# Substitutions in a minibinder against a corrinoid adenosyltransferase

The target was a corrinoid adenosyltransferase from Chloroflexota.

Target sequence: MFKLYTKYGDNGQTGLLYGGRVSKDDIRCNAYGTVDEIISSLGLARSFSTSEEVNKYLRVIQVELFTVGSELATDVNMYETMKSNFKVIGQDNIDYLEKLLDYITPKLELPRSFVIPGSNSCSAAIDVSRSVARRAERLVVNMHEQNLLNNDLILVYLNRLADTLFALARYAEIDTGFDSLDKAKIDYDLGR

Starting binder sequence: MSSREKLIENIIELTENLSEDDIEKLRKYLRKVDPDILFLIGFSVIVMGGGQAGKYFKKIINQ

A model of the two together, with the target as the first chain:
Amino acid sequence: MFKLYTKYGDNGQTGLLYGGRVSKDDIRCNAYGTVDEIISSLGLARSFSTSEEVNKYLRVIQVELFTVGSELATDVNMYETMKSNFKVIGQDNIDYLEKLLDYITPKLELPRSFVIPGSNSCSAAIDVSRSVARRAERLVVNMHEQNLLNNDLILVYLNRLADTLFALARYAEIDTGFDSLDKAKIDYDLGR
Amino acid sequence: MSSREKLIENIIELTENLSEDDIEKLRKYLRKVDPDILFLIGFSVIVMGGGQAGKYFKKIINQ
């Protein structure tokens, strides 16, 4: 049977996983859309990277972020139904990020000043991803305040992810070196 | 209807520009997908948009 109707996106509305229609400007759409942006900017970072190790870490994080996105896109009233069949973000995902941080942090020689992003293209893209992750976290905090967040571990995951992406960006810069605010301010004052 | 079957039907509903024959092929494909992958496909469809998701699925189911 041919159906001639129902173009969900045409009127500024969209569907959630497991049903429900919401404005495309709904807080949930903003949140999971921002998570999609993290995944995309990590993809950009991988396109510049020649390190199999860095690419492996970024790819794992992208897959975990698909899970985050799926949970945020699930109708809040259908979450327990979804969870009965699918794996969601849990402590093991947070543990992965923490273990990665513990592994790479001792290898870094961070300056005593704030780092300025962008020593190479890969690290620059990872730092964009970090900034987007912080925006996603704020949006998920908003969801939580509106009682639209079923899994509070997503907040912990996104918070830890920002730390992880900072460290990975620095890890990708080991061979090119770090740039610092102190050095940049000195240069700015001399070139004024 | 199971949670998995509900998600499959929801993905089909979100997908645009498929014939009834393509919809049946898509349903059969999605039933064979690993559950954890199926959940991630759901997010892909949401962010890709129904039109692009339809084009993507047509390539997969008609290989």
């Amino acid at each position: 049977m041919f159906k001639l109707y129902t173009k969900y996106g045409d009127n500024g509305q969209t569907g959630l996983l497991y049903g429900g229609r919401v404005s495309k400007d709904d807080i949930r759409c903003n949140a999971y859309g921002t998570v999609d942006e993290i995944i995309s900017s990590l993809g950009l970072a991988r396109s510049f990277s020649t390190s199999e190790e860095v690419n492996k870490y970024l790819r794992v994080i992208q897959v975990e972020l698909f899970t985050v996105g799926s949970e945020l896109a699930t109708d809040v009233n259908m979450y327990e139904t979804m969870k009965s069949n699918f794996k969601v973000i849990g402590q093991d995902n947070i543990d992965y990020l923490e273990k990665l941080l513990d592994y790479i942090t001792p290898k870094l020689e961070l300056p005593r000043s704030f780092v300025i992003p962008g020593s190479n293209s890969c690290s620059a893209a990872i730092d964009v991803s970090r900034s987007v992750a912080r925006r996603a976290e704020r949006l998920v905090v908003n969801m939580h305040e509106q009682n639209l967040l079923n899994n509070d571990l997503i907040l912990v995951y996104l918070n830890r992810l920002a730390d992880t992406l900072f460290a990975l960006a620095r890890y990708a810069e080991i061979d090119t070196g770090f740039d610092s605010l102190d050095k940049a301010k000195i240069d700015y004052d001399l070139g004024r | 209807m199971s949670s998995r079957e509900k998600l499959i039907e929801n993905i089909i509903e979100l997908t645009e520009n498929l014939s009834e024959d393509d919809i049946e092929k898509l349903r059969k494909y999605l039933r064979k997908v690993d559950p954890d992958i199926l959940f991630l496909i759901g997010f892909s469809v949401i962010v890709m948009g129904g039109g692009q998701a339809g084009k993507y699925f047509k390539k997969i189911i008609n290989q």

All structures and binding outcomes described here were computed, not measured.

## Asn17 to Asp and Ile46 to Val

The starting binder served as the first parent sequence. Its loop residue Asn17 made no steady target contact, while Ile46, in helix 3, packed against the target's Leu16, Leu17 and Tyr32.

This candidate's predicted binding was on par with that of the parent sequence, which was retained. Asp17 grazed target Thr6, and Val46 traded target Leu16 for Ala73. The hydrophobic patch apparently tolerated a slightly smaller side chain.

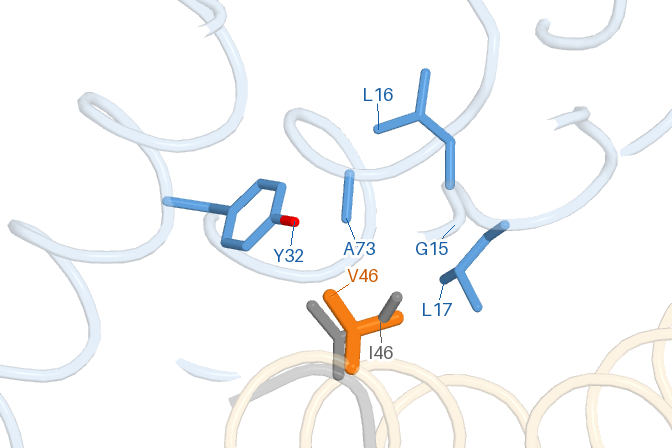
Ile46 to Val beside target Leu16, Leu17, Tyr32 and Ala73, with the old side chain gray, the new one orange and target residues blue. Each close-up shows one of several predicted models, with close polar atoms joined by dashes; the text counts only contacts that most of the models share.

## Arg4 to Ser and Asn10 to Leu

In binder helix 1, Arg4 brushed the target's Tyr18, Asn85 and Phe86. Asn10 hydrogen-bonded to the backbone of target Leu16 and Tyr18 and packed against Leu17.

Carrying these substitutions, the candidate was predicted to be a weaker binder than the parent sequence and was discarded. It had no reliable modelled pose. Leucine's side chain cannot form hydrogen bonds, a plausible cost at position 10, although Ser4 may have contributed.

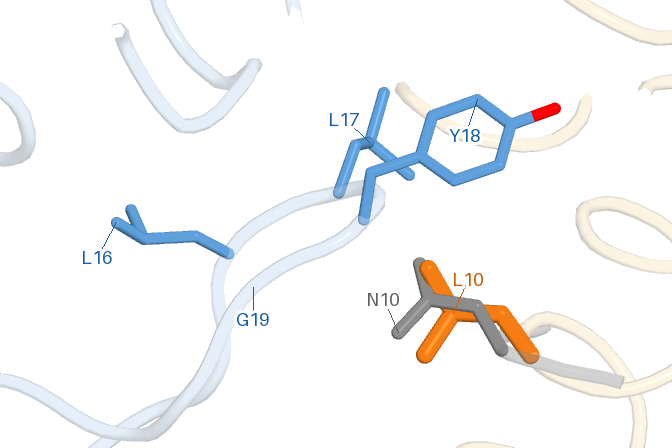
Asn10 to Leu beside target Leu16, Leu17 and Tyr18.

## Pro35 to Val and Ile46 to Trp

Both positions lay in binder helix 3, where Pro35 rested on target Phe86 and Ile46 on target Leu16, Leu17 and Tyr32.

Against the parent sequence, this candidate was at a large predicted disadvantage and was dropped. It could not be placed confidently on the target. Tryptophan may have been too bulky for a site that accepted valine, or losing the proline may have disturbed the helix.

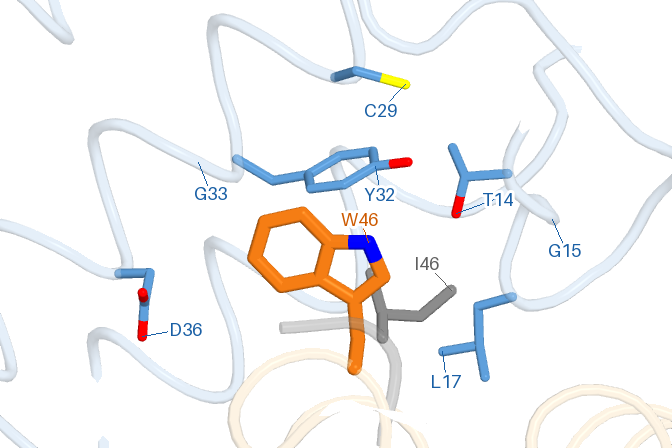
Ile46 to Trp among target Gly15, Leu17, Tyr32 and Asp36.

## Glu13 to Lys, Phe43 to Tyr and Ser44 to Thr

The binder's Glu13, in helix 1, had no steady target contact. In helix 3, Phe43 packed among target Tyr32, Asp36, Phe66, Gly69 and Ser70, and Ser44 skimmed target Phe66.

Together the substitutions were predicted to destabilize the complex, so the parent sequence stood. Lys13 and Thr44 behaved like their predecessors. Tyr43 hydrogen-bonded to the backbone of target Tyr32 and Asp36 but no longer packed on Asp36. The new bonds may not have repaid the cost of burying a hydroxyl group.

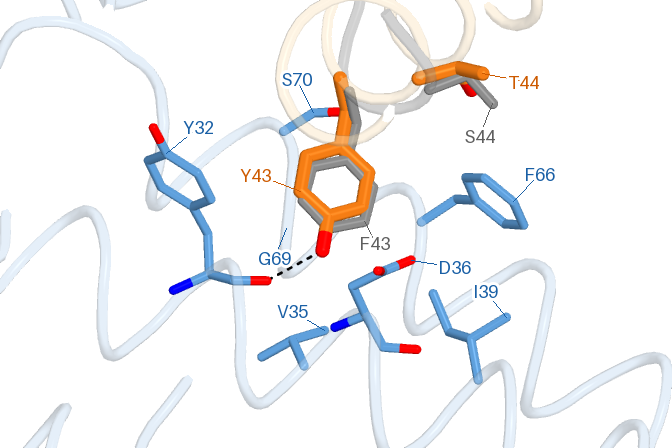
Phe43 to Tyr and Ser44 to Thr near target Tyr32, Asp36, Phe66 and Ser70.

## Asp36 to Glu and Leu40 to Ser

In binder helix 3, Asp36 lightly touched target Phe86 and Lys87, while Leu40 packed against target Phe66 and Thr67.

The candidate was expected to bind about as well as the parent sequence and did not replace it. Glu36 found no steady partner, Ser40 kept only target Phe66, and binder Leu7 gained contact with target Leu17. Position 40 did not seem to require a large hydrophobic group.

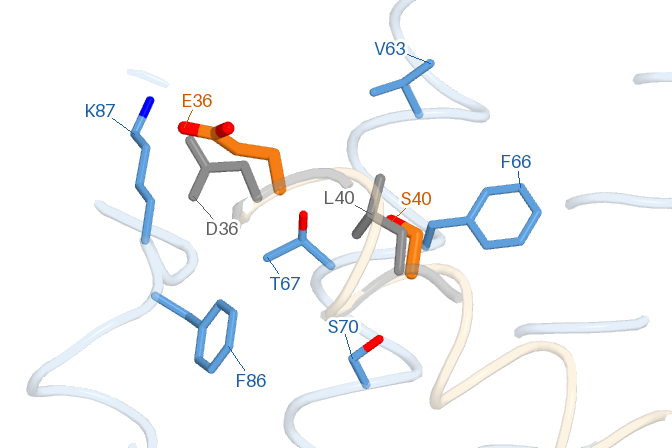
Leu40 to Ser and Asp36 to Glu near target Phe66, Thr67, Phe86 and Lys87.

## Lys6 to Met and Pro35 to Asp

The binder's Lys6, in helix 1, lay against target Tyr18, and Pro35 lay against target Phe86.

Predicted binding was stronger than that of the parent sequence, and this candidate became the new parent. Met6 kept target Tyr18 and also reached Met78, as suited a flexible, nonpolar chain. Asp35 kept target Phe86 and hydrogen-bonded to Asn85, which binder Ser3 no longer packed against. Either substitution could have supplied the gain.

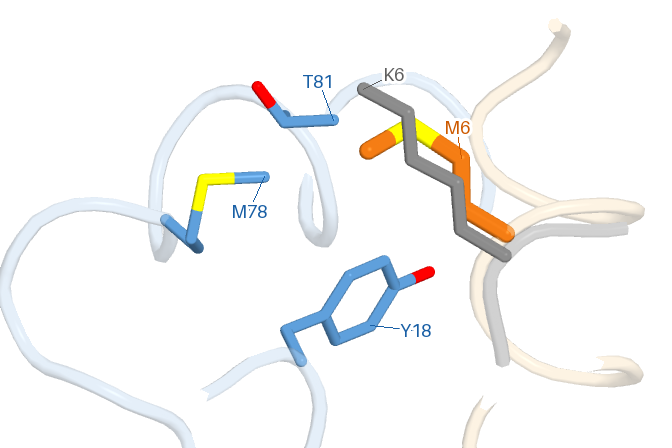
Lys6 to Met beside target Tyr18, Met78 and Thr81.

## Glu16 to Ala and Leu40 to His

The binder's loop residue Glu16 hydrogen-bonded to target Thr6 and packed on Tyr8. Leu40 contacted target Phe66 and Thr67.

With these substitutions, the candidate was predicted to be a stronger binder than the parent sequence, and both were carried forward. Ala16 had no steady target contact, but His40 packed on target Phe66 and hydrogen-bonded to Thr67. Binder Leu7 also gained target Leu17. A polar ring plausibly suited this mixed aromatic and hydroxyl surface, although its effect was not isolated.

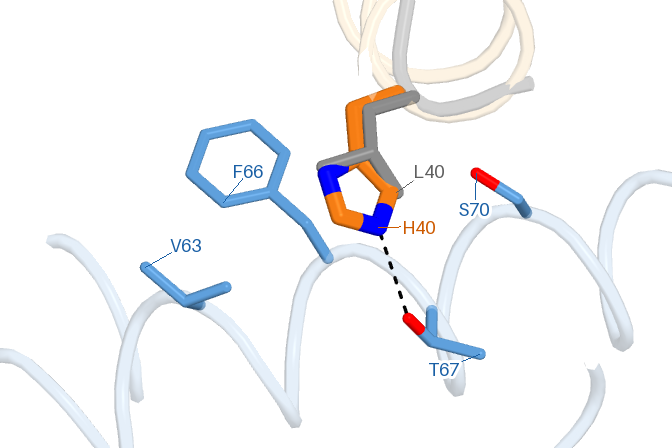
Leu40 to His beside target Phe66 and Thr67.

## Lys25 to Arg and Ile46 to Val

Lys25, in binder helix 2, had no steady target contact. Ile46 still packed against target Leu16, Leu17 and Tyr32.

The predicted comparison with the parent sequence was roughly a tie, and neither substitution was kept. Arg25 also found no partner, while Val46 held target Leu17 and Tyr32 but lost Leu16. Once again, isoleucine's extra carbon appeared dispensable.

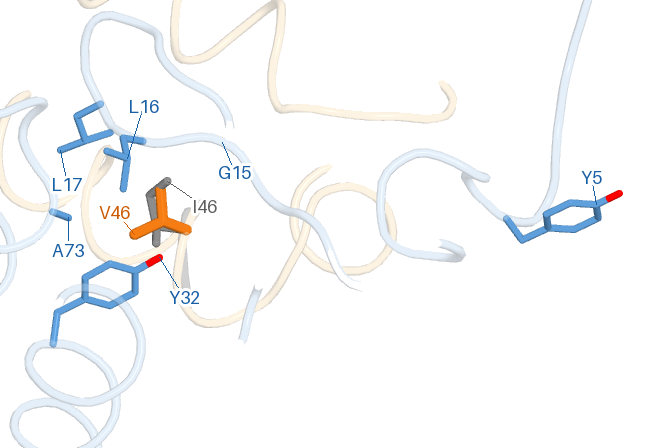
Ile46 to Val near target Leu16, Leu17 and Tyr32.

## Ser3 to Arg and Phe39 to Asp

In binder helix 1, Ser3 hydrogen-bonded to target Tyr18 and the backbone of Thr81. In helix 3, Phe39 packed against target Ser70, Glu71, Met82 and Phe86, and its backbone hydrogen-bonded to Ser70.

The pair was predicted to destabilize the complex severely relative to the parent sequence and was rejected. No dependable pose emerged. Aspartate would have placed a negative charge near target Glu71 in a largely nonpolar site, while arginine may not have fitted the serine's niche.

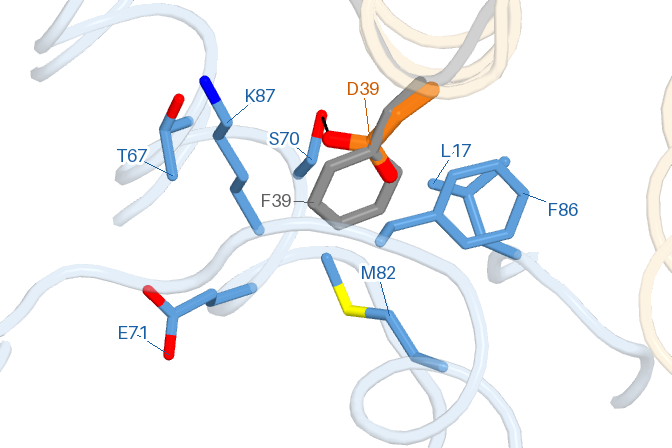
Phe39 to Asp among target Ser70, Glu71, Met82 and Phe86.

## Leu14 to Gln, Leu38 to Gln and Phe43 to Leu

The binder's Leu14, in helix 1, packed on target Gly15, and Leu38, in helix 3, on target Phe86. Phe43 occupied the pocket between target Tyr32 and Phe66.

This candidate was expected to bind far less tightly than the parent sequence and was set aside. Its placement on the target was uncertain. Making both leucines polar while shrinking the phenylalanine probably removed too much hydrophobic surface.

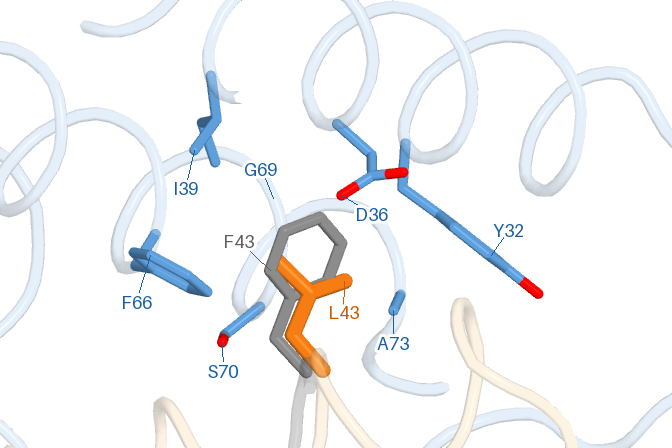
Phe43 to Leu among target Tyr32, Asp36, Phe66 and Ser70.

## Asn10 to Ser, Ala16 to Asp and Ile37 to Leu

The binder's Asn10 hydrogen-bonded to the backbone of target Leu16 and Tyr18 and packed on Leu17 and Tyr18. Neither Ala16 nor Ile37, in helix 3, made steady target contact.

The candidate's predicted binding exceeded that of the parent sequence, which it replaced. Ser10 retained only the bond to target Tyr18. Asp16 packed against target Thr6 and hydrogen-bonded to it, while Leu37 remained without a partner. Binder Asp36 gained a salt bridge to target Lys87. The added polar contacts may have helped, but no single substitution could be credited.

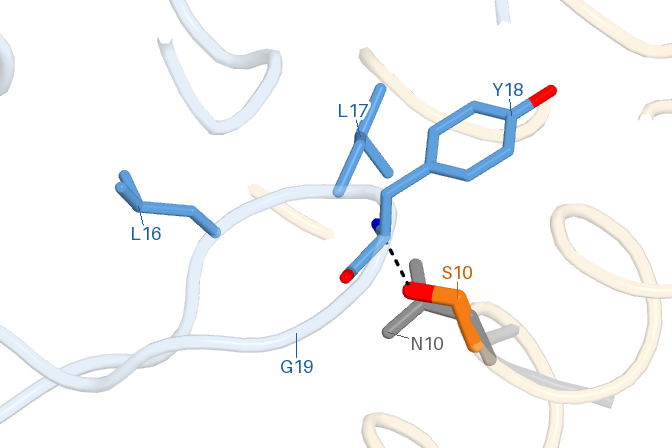
Asn10 to Ser beside target Leu16, Leu17 and Tyr18.

## Gly42 to Ile and Phe43 to Leu

In binder helix 3, Gly42 just reached target Leu17, and Phe43 packed among target Tyr32, Asp36, Phe66, Gly69 and Ser70.

So altered, the candidate was predicted to be a much weaker binder than the parent sequence and was abandoned. No confident binding geometry was found. Isoleucine may have crowded the space left by glycine, and leucine may have underfilled the neighbouring pocket.

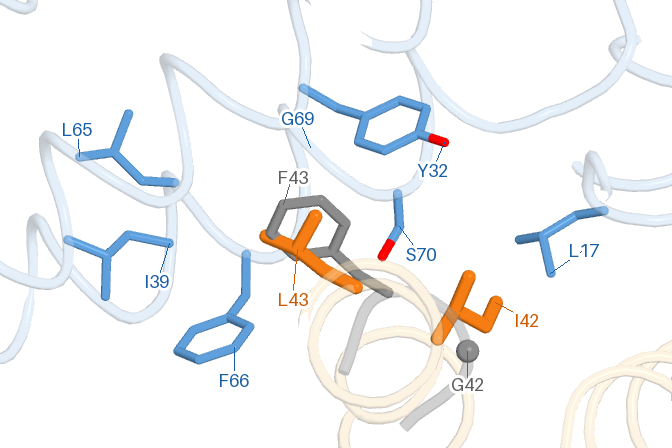
Phe43 to Leu and Gly42 to Ile near target Leu17, Tyr32, Phe66 and Ser70.

## Ser10 to Val, Leu14 to Val and Phe39 to Leu

The binder's Ser10 hydrogen-bonded to the backbone of target Tyr18, and Leu14 touched target Gly15. Phe39 contacted target Ser70, Glu71, Met82 and Phe86.

The predicted advantage lay heavily with the parent sequence, which was kept. Val10 packed on target Leu17 without a hydrogen bond, Val14 shifted to target Tyr8, and Leu39 retained only packing on target Ser70 and Phe86.

Elsewhere, binder Ser3 regained target Asn85, but binder Asp35 lost its bond to that residue. Binder Phe43 and Ile46 lost target Asp36 and Leu16, respectively. These scattered changes suggested that the whole binder had shifted.

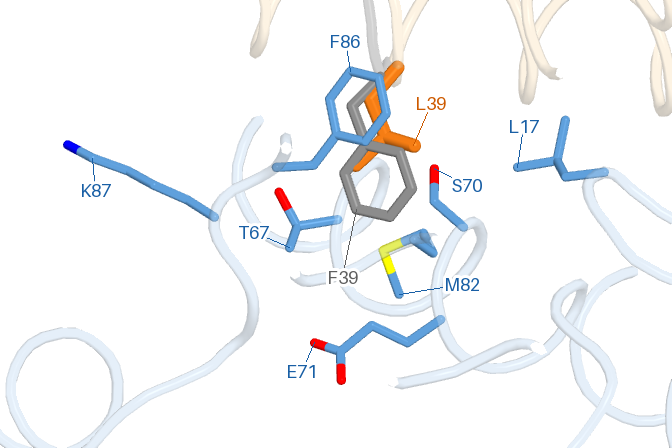
Phe39 to Leu among target Ser70, Glu71, Met82 and Phe86.

## Asp35 to Ile and Phe43 to Asp

The binder's Asp35 hydrogen-bonded to target Asn85 and packed on Phe86. Phe43 filled the pocket bordered by target Tyr32, Asp36 and Phe66.

These substitutions were predicted to leave the complex far less stable than with the parent sequence, and they were not adopted. The candidate lacked a trustworthy pose. Isoleucine's side chain could not bond to target Asn85, and a buried aspartate near target Asp36 would probably have been repelled.

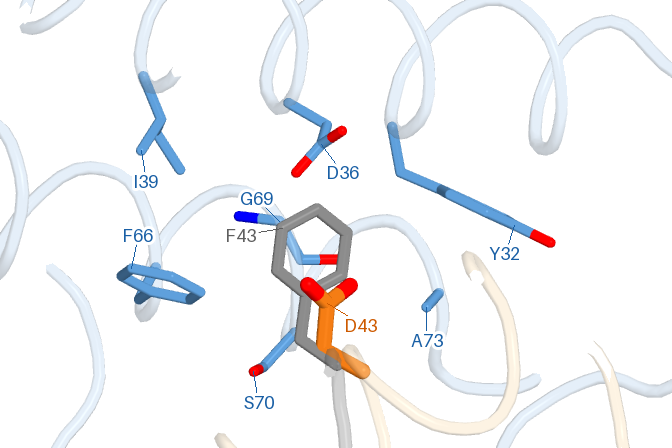
Phe43 to Asp among target Tyr32, Asp36, Phe66 and Ser70.

## Met6 to Phe, Leu7 to Lys and Val47 to Thr

In binder helix 1, Met6 packed on target Tyr18 and Met78, and Leu7 on target Leu17, Tyr18 and Phe86. Val47, in helix 3, touched target Asp36.

The candidate was expected to bind much more weakly than the parent sequence and was discarded. Its position on the target remained unresolved. A charged Lys7 amid nonpolar side chains was a likely liability, though the rigid Phe6 or polar Thr47 could also have mattered.

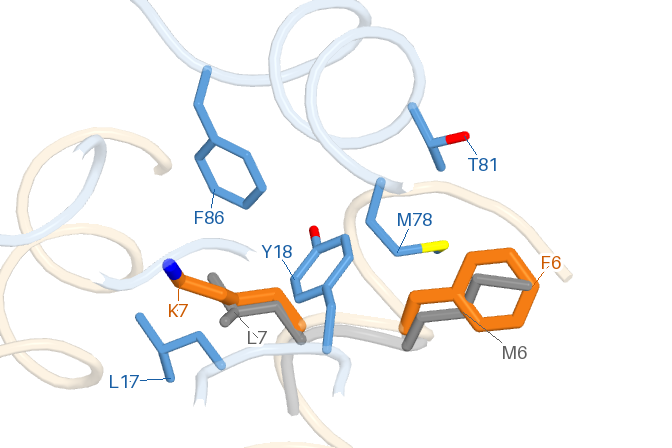
Leu7 to Lys and Met6 to Phe near target Leu17, Tyr18, Met78 and Phe86.

## Leu7 to Met, Asp16 to His and Phe39 to Leu

The binder's Leu7 contacted target Leu17, Tyr18 and Phe86, and Asp16 hydrogen-bonded to target Thr6. Phe39 lay against target Ser70, Glu71, Met82 and Phe86.

Predicted binding was about equal to that of the parent sequence, which stayed in place. Met7 preserved leucine's contacts, His16 moved to target Tyr8, and Leu39 lost only target Glu71. Leucine could therefore be tolerated at position 39, suggesting that the earlier Leu39 candidate had suffered from Val10, Val14 or the combination.

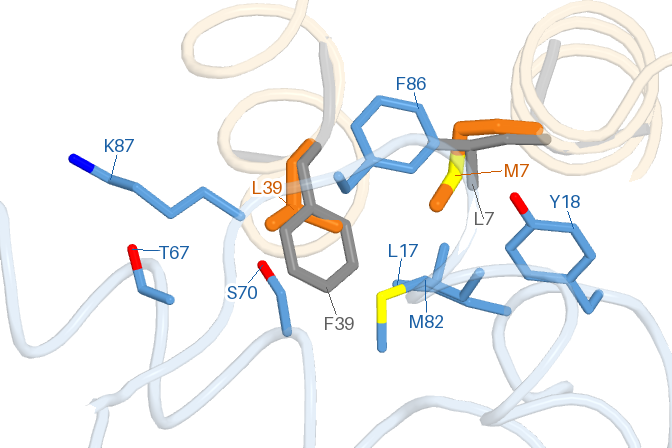
Phe39 to Leu and Leu7 to Met near target Leu17, Tyr18, Met82 and Phe86.

## The resulting design and what the target favors

The best design carried Lys6 to Met, Asn10 to Ser, Glu16 to Asp, Pro35 to Asp, Ile37 to Leu and Leu40 to His. It had a confidently modelled interface and was predicted to bind far better than the starting binder.

Final binder sequence: MSSREMLIESIIELTDNLSEDDIEKLRKYLRKVDDDLLFHIGFSVIVMGGGQAGKYFKKIINQ

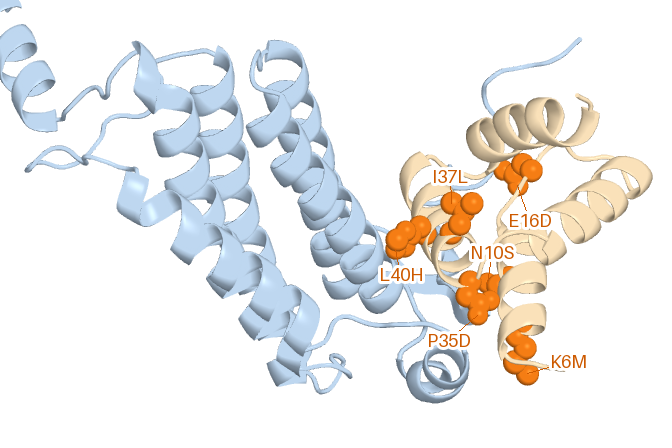
The final complex, with the target pale blue, the binder pale orange and side chains that differ from the start as orange spheres.

The predictions favored a hydrophobic centre built on binder helices 1 and 3. Phe43 suited the pocket between target Tyr32 and Phe66, and every candidate replacing it fared worse, although always with other substitutions present. Binder position 39 accepted phenylalanine or leucine, position 7 leucine or methionine, and position 46 isoleucine or valine. Leu14, Leu38 and Val47 supplied further packing, as did helix 4 against target Phe2 and Leu4.

Around that centre, the predictions favored Met6 against target Tyr18 and Met78, together with polar binder side chains matched to nearby partners. Ser3 and Ser10 paired with target Tyr18, Asp35 with target Asn85, Asp36 with target Lys87, and His40 with target Thr67. Asp16 paired with target Thr6, although that position tolerated several residues.

The predictions disfavored candidates with charges at binder positions 7, 39 or 43, large side chains at 3, 42 or 46, leucine or valine at 10, or valine or isoleucine at 35. Because substitutions were always tested in groups, these preferences remained inferences.